User: The target is the bifunctional pyrimidine regulatory protein PyrR uracil phosphoribosyltransferase from Lactobacillales.

Target sequence: MAKEVSDAITMKRALTRMTYEIIEKNKGVDGIVLVGIKTRGIYLAKRIAARLQQLEDVTIPVGELDISLYRDDIHHDPNAKHEPVVKDSQIGFDINDKHVILVDDVLFTGRTIRAALDALMDQGRPKTINLAILVDRGTP

Starting binder: MEEEEFESDISFEELKEALKKADDVEYIMFSIDEDEDGNEVYTLSFELMLFNDDGEEKEEYYRVRLHGMSRDDAIKRIEEFFEIVEKVKSQ

Here is the predicted structure of the unmutated complex.
């Protein structure tokens, strides 16, 4: 009970700080779109979008991106790649010349970051690409 | 072109050391932005919230912004940074 309340307060505070940092860096909210990494990243992105609407009175688009590790046990090739791949990209809006903010709650590896960048560049030419990662305390 | 730190609480090297000593990482934000003048010069920004328990639990926020690097160099710094984060989280 006390731990769950403390975790919720900590998450709310972190989301609020992240939202202010997004606004500060962008000098406003013009051209911002959010893309949540399935599954919890989508929830967090919606939470950030709600805060942006409260603070700046704008509706921020929120899209979804599913990055899955390709399971390569069926190939049996020693050179087979266990690379993240985009399984589903239902962004649903134009990302050209936008400030795209990828949101997730799991630690990105270098390969995951590269896969996310490639997936976005395949769909358009964002003006900037940003990552916002809320790392749950005590997660291995 | 020589890399410049600006609007930073600490140096990038100090950020890496703070991360290595941290008990946990609460959130990370970073960005890679090209100069608007199209000079293929990039700004790498980190906003980091760390958790430390030095007898009293506290949250420490750090911002580091680096300007004047190539895109490849910015990506290399992000990869280096995340390798440290992975080690912290695996403990």
């Amino acid at each position: 009970m006390a731990k769950e309340v403390s975790d919720a307060i900590t998450m709310k505070r972190a989301l609020t700080r992240m939202t202010y940092e997004i606004i500060e860096k962008n000098k406003g909210v013009d051209g911002i779109v959010l893309v949540g990494i399935k599954t919890r990243g989508i929830y967090l992105a919606k939470r950030i979008a709600a805060r942006l609407q409260q603070l700046e009175d704008v509706t921020i688009p929120v899209g979804e991106l599913d990055i899955s590790l390709y399971r390569d046990d069926i190939h049996h090739d020693p050179n087979a790649k266990h690379e993240p791949v985009v399984k589903d990209s239902q962004i649903g809006f134009d990302i050209n010349d936008k400030h795209v903010i990828l949101v997730d709650d799991v630690l990105f590896t270098g390969r995951t970051i590269r896969a996310a960048l490639d997936a976005l560049m395949d769909q358009g030419r964002p003006k900037t690409i940003n990552l916002a990662i809320l790392v749950d305390r005590g997660t291995p | 072109m020589e890399e410049e730190e600006f609007e930073s609480d600490i140096s990038f090297e100090e950020l890496k050391e703070a991360l290595k000593k941290a008990d946990d990482v609460e959130y990370i934000m970073f960005s890679i932005d090209e100069d608007e003048d199209g000079n293929e010069v990039y700004t790498l920004s980190f906003e980091l919230m760390l958790f430390n328990d030095d007898g009293e639990e506290k949250e420490e926020y750090y911002r580091v912004r680096l300007h004047g690097m190539s895109r490849d160099d910015a990506i290399k710094r992000i990869e280096e940074f995340f390798e440290i984060v992975e080690k912290v989280k695996s403990q």

Reply: All structures and outcomes here are model predictions, untested by experiment.

User: Does R63N, in the binder's third strand, enhance binding?

Reply: No, predicted binding is about the same. Asn63 gives up arginine's salt bridges to target Glu21 and Glu24, which therefore seem dispensable. The starting design remains the incumbent.

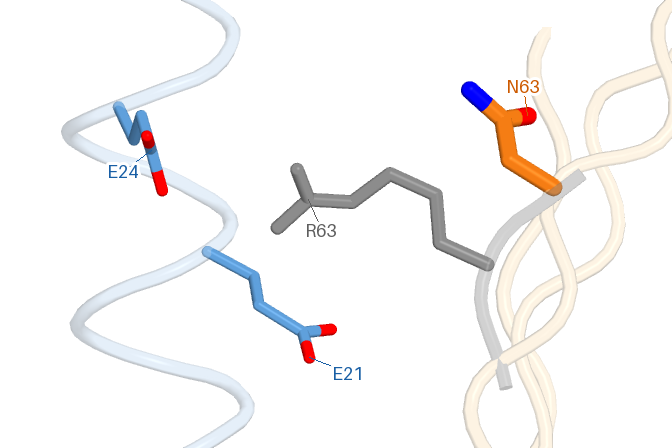
R63N near target Glu21 and Glu24, with the old side chain gray, the new one orange and target residues blue. These views use one predicted model apiece and draw its polar contacts as dashes; a bond that most other predictions lack is treated as absent in the text.

User: True or false: Y27D, F30I and S31G in the first strand, plus F51D in the second, strengthen binding.

Reply: False; modelled binding is essentially unchanged, and the incumbent stays. Asp27 trades tyrosine's contacts with target Ala14, Met18 and Leu134 for a salt bridge to Arg17. Ile30 keeps the backbone pairing with target Leu131, while Gly31 loses a hydrogen bond to Lys25 and Asp51 leaves Arg137. Gains and losses may cancel.

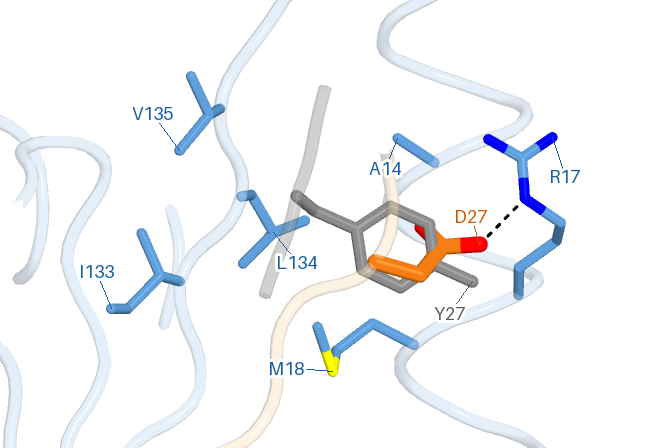
Y27D near target Ala14, Arg17, Met18 and Leu134.

User: What would you expect from Y27S, I28R, the loop substitution E36A and the second-helix substitution K89I?

Reply: Probably weaker binding, so none is kept. The model cannot place this binder reliably. Previously, Tyr27 lay against target Met18, Ile28 paired with Ile133, Lys89 hydrogen-bonded to the Asp136 backbone, and Glu36 had no lasting contact. No single substitution can be blamed.

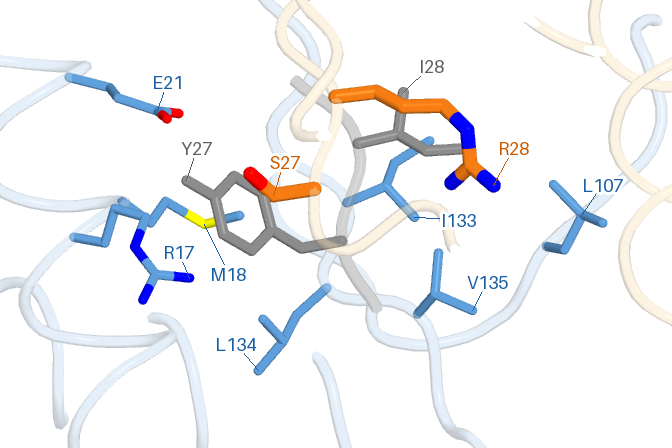
I28R and Y27S near target Arg17, Met18 and Ile133.

User: After I78F, in the second helix, how well does the binder bind?

Reply: Probably far better than before, making this the new incumbent. Like isoleucine, Phe78 rests against target Ile113; its larger ring plausibly fills that hydrophobic patch more fully. Elsewhere, binder Glu26 gains a salt bridge to target Arg13, and Ser31 a hydrogen bond to Asn130.

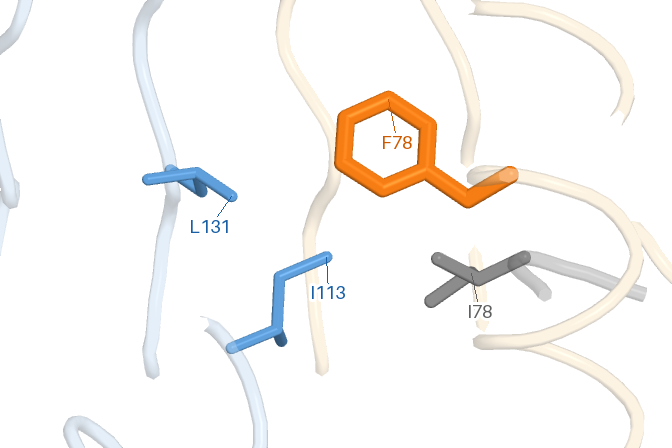
I78F near target Ile113 and Leu131.

User: Do D24N, I28Y, Y61H and E79Y together enhance binding?

Reply: No, they greatly reduce predicted binding and are dropped. Asn24, in a loop, loses the salt bridge to target Arg137. Tyr28 keeps its backbone pairing and reaches target Leu107, His61 in the third strand still hydrogen-bonds to Glu21, and helical Tyr79 only grazes the target. Lost charge or added bulk could be responsible.

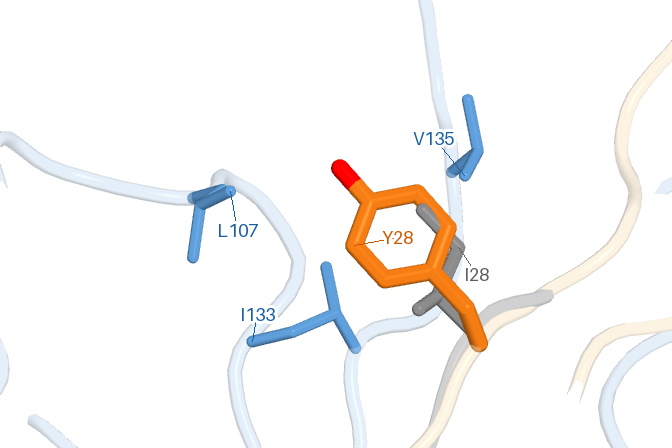
I28Y near target Leu107, Ile133 and Val135.

User: True or false: Y61H alone strengthens binding.

Reply: False; computed binding hardly changes, and the incumbent stands. Tyr61 hydrogen-bonds to target Glu21, whereas His61 only brushes it. That bond seems optional, and the previous round's loss probably involves the other substitutions.

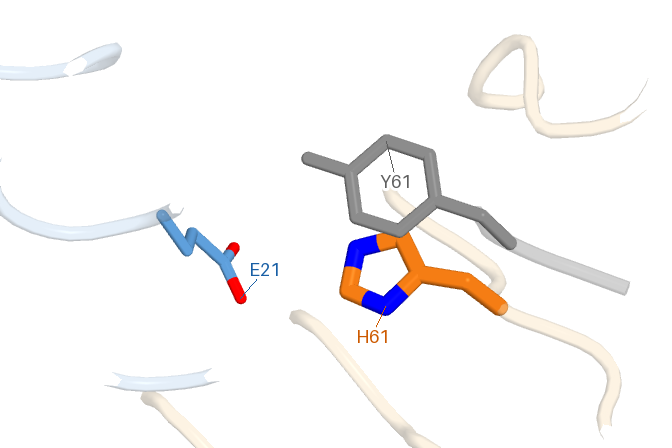
Y61H near target Glu21.

User: What should E26D, E57R, D72L and F78Y do to binding?

Reply: Probably weaken it, so the incumbent stays. Asp26 in a loop and Arg57 in the third strand both lose salt bridges to target Arg13. In the second helix, Leu72 loses one to target Arg114, while Tyr78 still meets Ile113. Poorer charge pairing is a plausible cause, but the added hydroxyl could also matter.

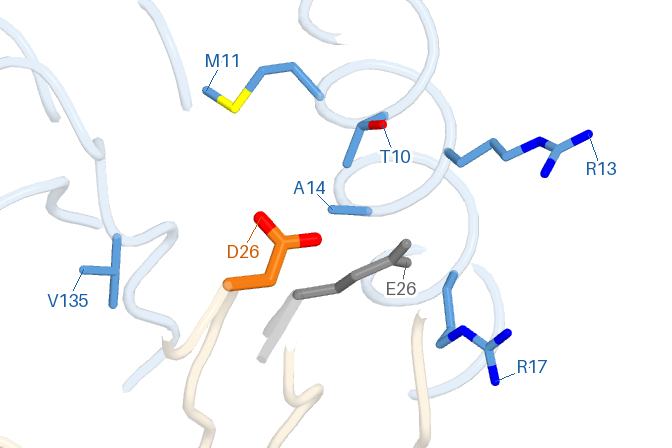
E26D near target Arg13, Arg17 and Val135.

User: After F30Y, I32P and E34M in the first strand, plus F78W, how well does it bind?

Reply: Probably far less well, and the set is discarded. No dependable bound arrangement emerges. Binder Phe30 and Ile32 had paired with the backbone of target Leu131 and Ile129, Phe78 touched Ile113, and Glu34 had no persistent partner. Proline lacks a backbone NH and could disrupt the pairing, though its effect is not isolated.

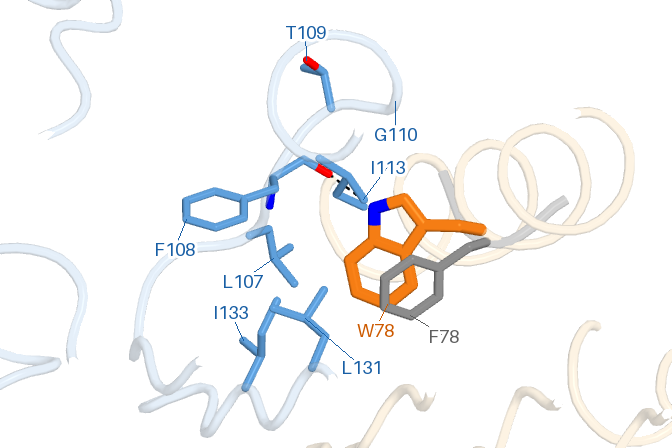
F78W near target Ile113, Leu131 and Ile133.

User: Does combining E34D, R71Y, I75V and Q91T enhance binding?

Reply: No, predicted binding falls sharply, and the incumbent holds. In the second helix, the smaller Val75 loses isoleucine's contacts with target Arg114 and Leu117, and Tyr71 shifts from skimming Met121 to skimming Arg114, Leu117 and Asp118. Asp34 and terminal Thr91 make little or no contact. Looser helix packing may explain the drop.

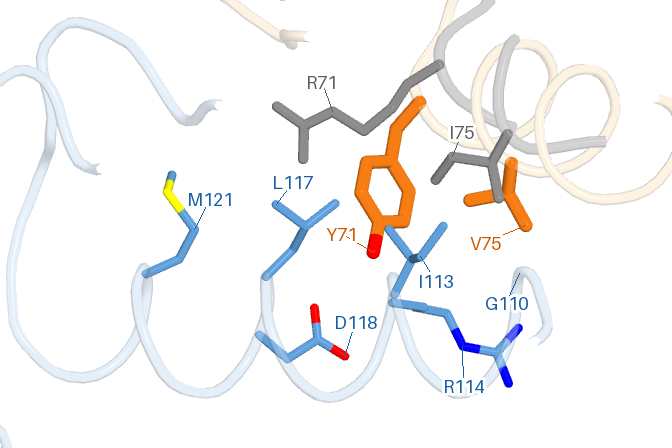
I75V and R71Y near target Arg114, Leu117 and Met121.

User: True or false: S90A, at the end of the second helix, strengthens binding.

Reply: False; expected binding is essentially unchanged, as is the incumbent. Neither serine nor alanine makes lasting contact with the target here.

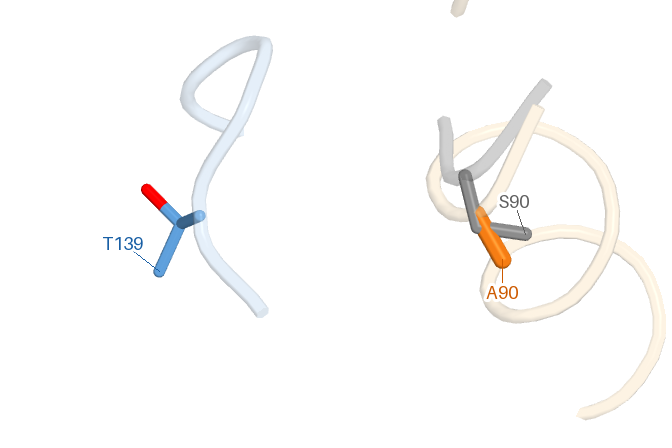
S90A near target Thr139.

User: What would D72Q do to binding, if anything?

Reply: Probably weaken it, so Asp72 stays. Its salt bridge to target Arg114 becomes a glancing contact with neutral glutamine. The earlier leucine variant also lost this bridge, suggesting the negative charge matters.

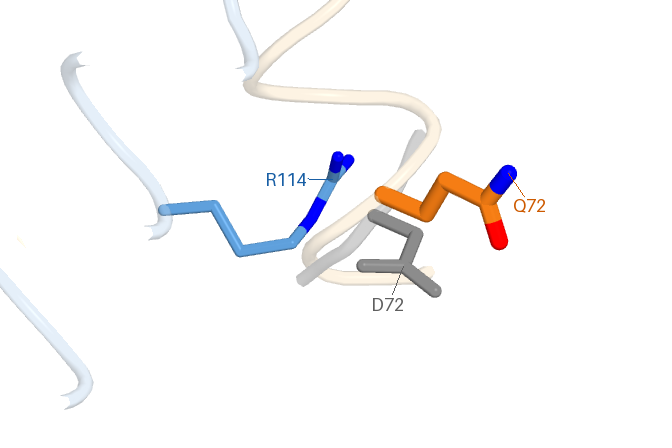
D72Q near target Arg114.

User: After F30L, S45T, E59Y and V85A, how well does it bind?

Reply: Probably better, and all four enter the new incumbent. Leu30 adds side-chain contact with target Leu131 to its backbone pairing. Thr45, in the second strand, rests against target Glu21 instead of hydrogen-bonding to it. Tyr59, in the third, replaces a salt bridge to target Arg17 with packing, and hydrogen-bonds to Arg13. Helical Ala85 sits more snugly against target Val135. A closer fit may explain the gain, but no substitution earns individual credit.

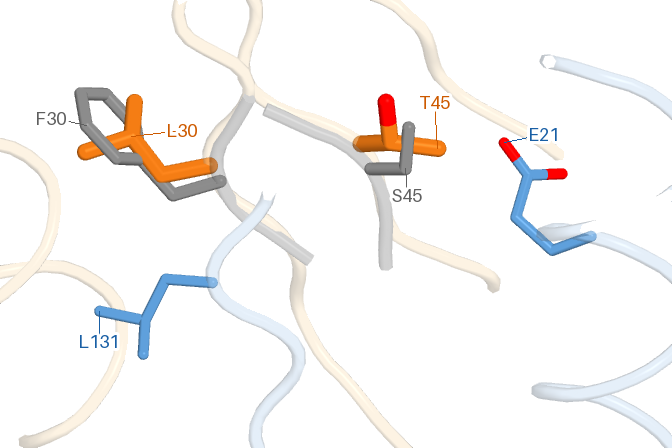
F30L and S45T near target Leu131 and Glu21.

User: Does R71F enhance binding?

Reply: No, it reduces modelled binding and is not kept. Binder Arg71 lies against target Met121, whereas Phe71 moves to Ile113, Arg114 and Leu117. Given the earlier tyrosine variant, a rigid ring may fit worse than a flexible chain here.

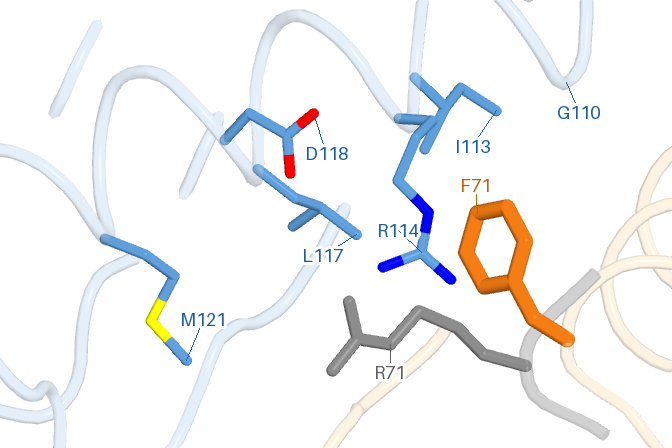
R71F near target Ile113, Arg114, Leu117 and Met121.

User: True or false: Y27K, S31M, K89Q and S90V strengthen binding.

Reply: False; predicted binding is much weaker, and the incumbent remains. The complex is too uncertain to read new contacts. Before, Tyr27 touched target Arg17 and Met18, Ser31 hydrogen-bonded to Asn130, Lys89 lay along Val135 to Arg137, and Ser90 made only faint contact. Lys27 might repel target Arg17, but that is not tested separately.

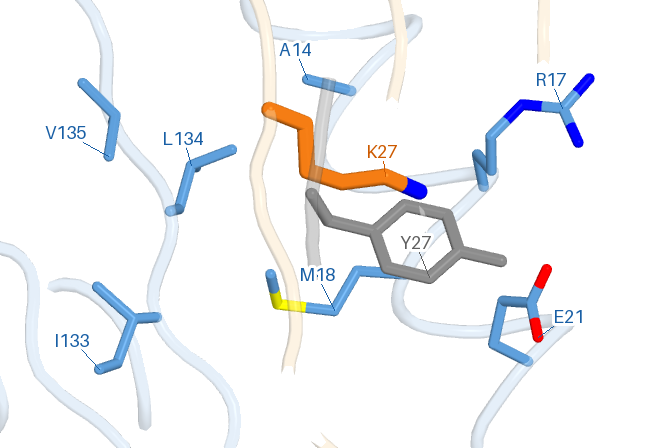
Y27K near target Arg17, Met18 and Glu21.

User: What do you expect from Y27F?

Reply: Probably little change in binding, so Tyr27 stays. Phe27 preserves the contacts with target Arg17 and Met18 and adds Glu21, suggesting the hydroxyl is unnecessary.

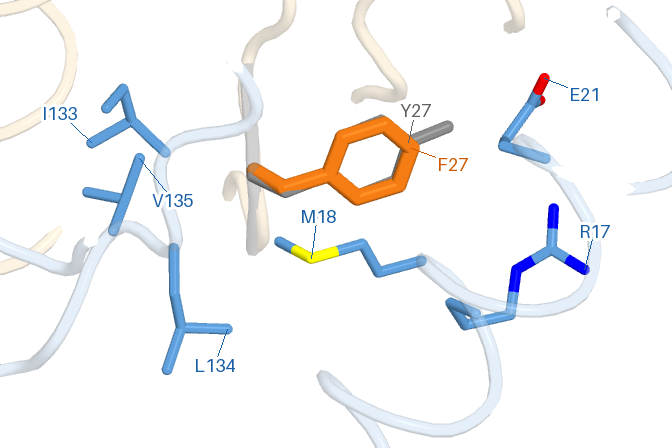
Y27F near target Arg17, Met18 and Glu21.

User: After F78Y alone, how well does it bind?

Reply: Probably far less well, so Phe78 stays. In this incumbent it nestles against target Leu131 and Ile133; Tyr78 leaves Leu131 and meets Ile113 and Ile133. Burying a hydroxyl among these nonpolar side chains is likely costly.

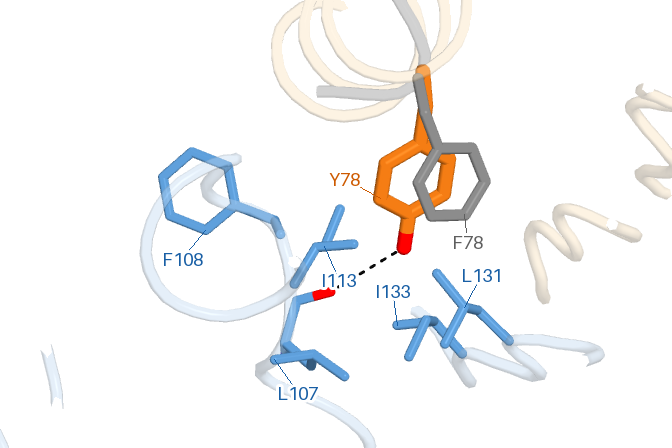
F78Y near target Ile113, Leu131 and Ile133.

User: Which design is best overall?

Reply: The one carrying I78F, F30L, S45T, E59Y and V85A, predicted to bind far better than the start: MEEEEFESDISFEELKEALKKADDVEYIMLSIDEDEDGNEVYTLTFELMLFNDDGEEKYEYYRVRLHGMSRDDAIKRFEEFFEIAEKVKSQ

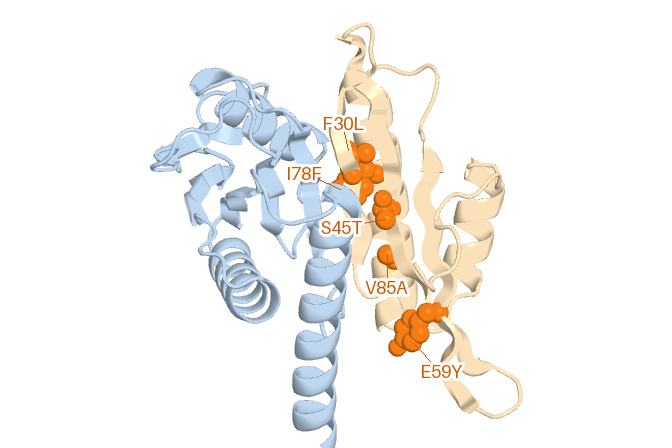
The final complex, with the target pale blue, the binder pale orange and side chains changed from the start as orange spheres.

User: What does this target want from a binder?

Reply: The predictions favor a strand whose backbone, at binder positions 26, 28, 30 and 32, pairs with target Val135, Ile133, Leu131 and Ile129. Beside it, they favor a helix offering nonpolar side chains to target Leu107, Ile113, Leu131, Ile133 and Val135, above all Phe78, supported by Ile75 and Phe82.

Around that core, the best-supported choices are an acidic binder residue 72 for target Arg114 and arginine at 71. Binder positions 27, 61, 63 and 90 tolerate some change. Avoid tyrosine at 78, a neutral residue at 72 and phenylalanine at 71. Proline in the pairing strand and a smaller residue at 75 also look unfavorable, though both appear only in combinations.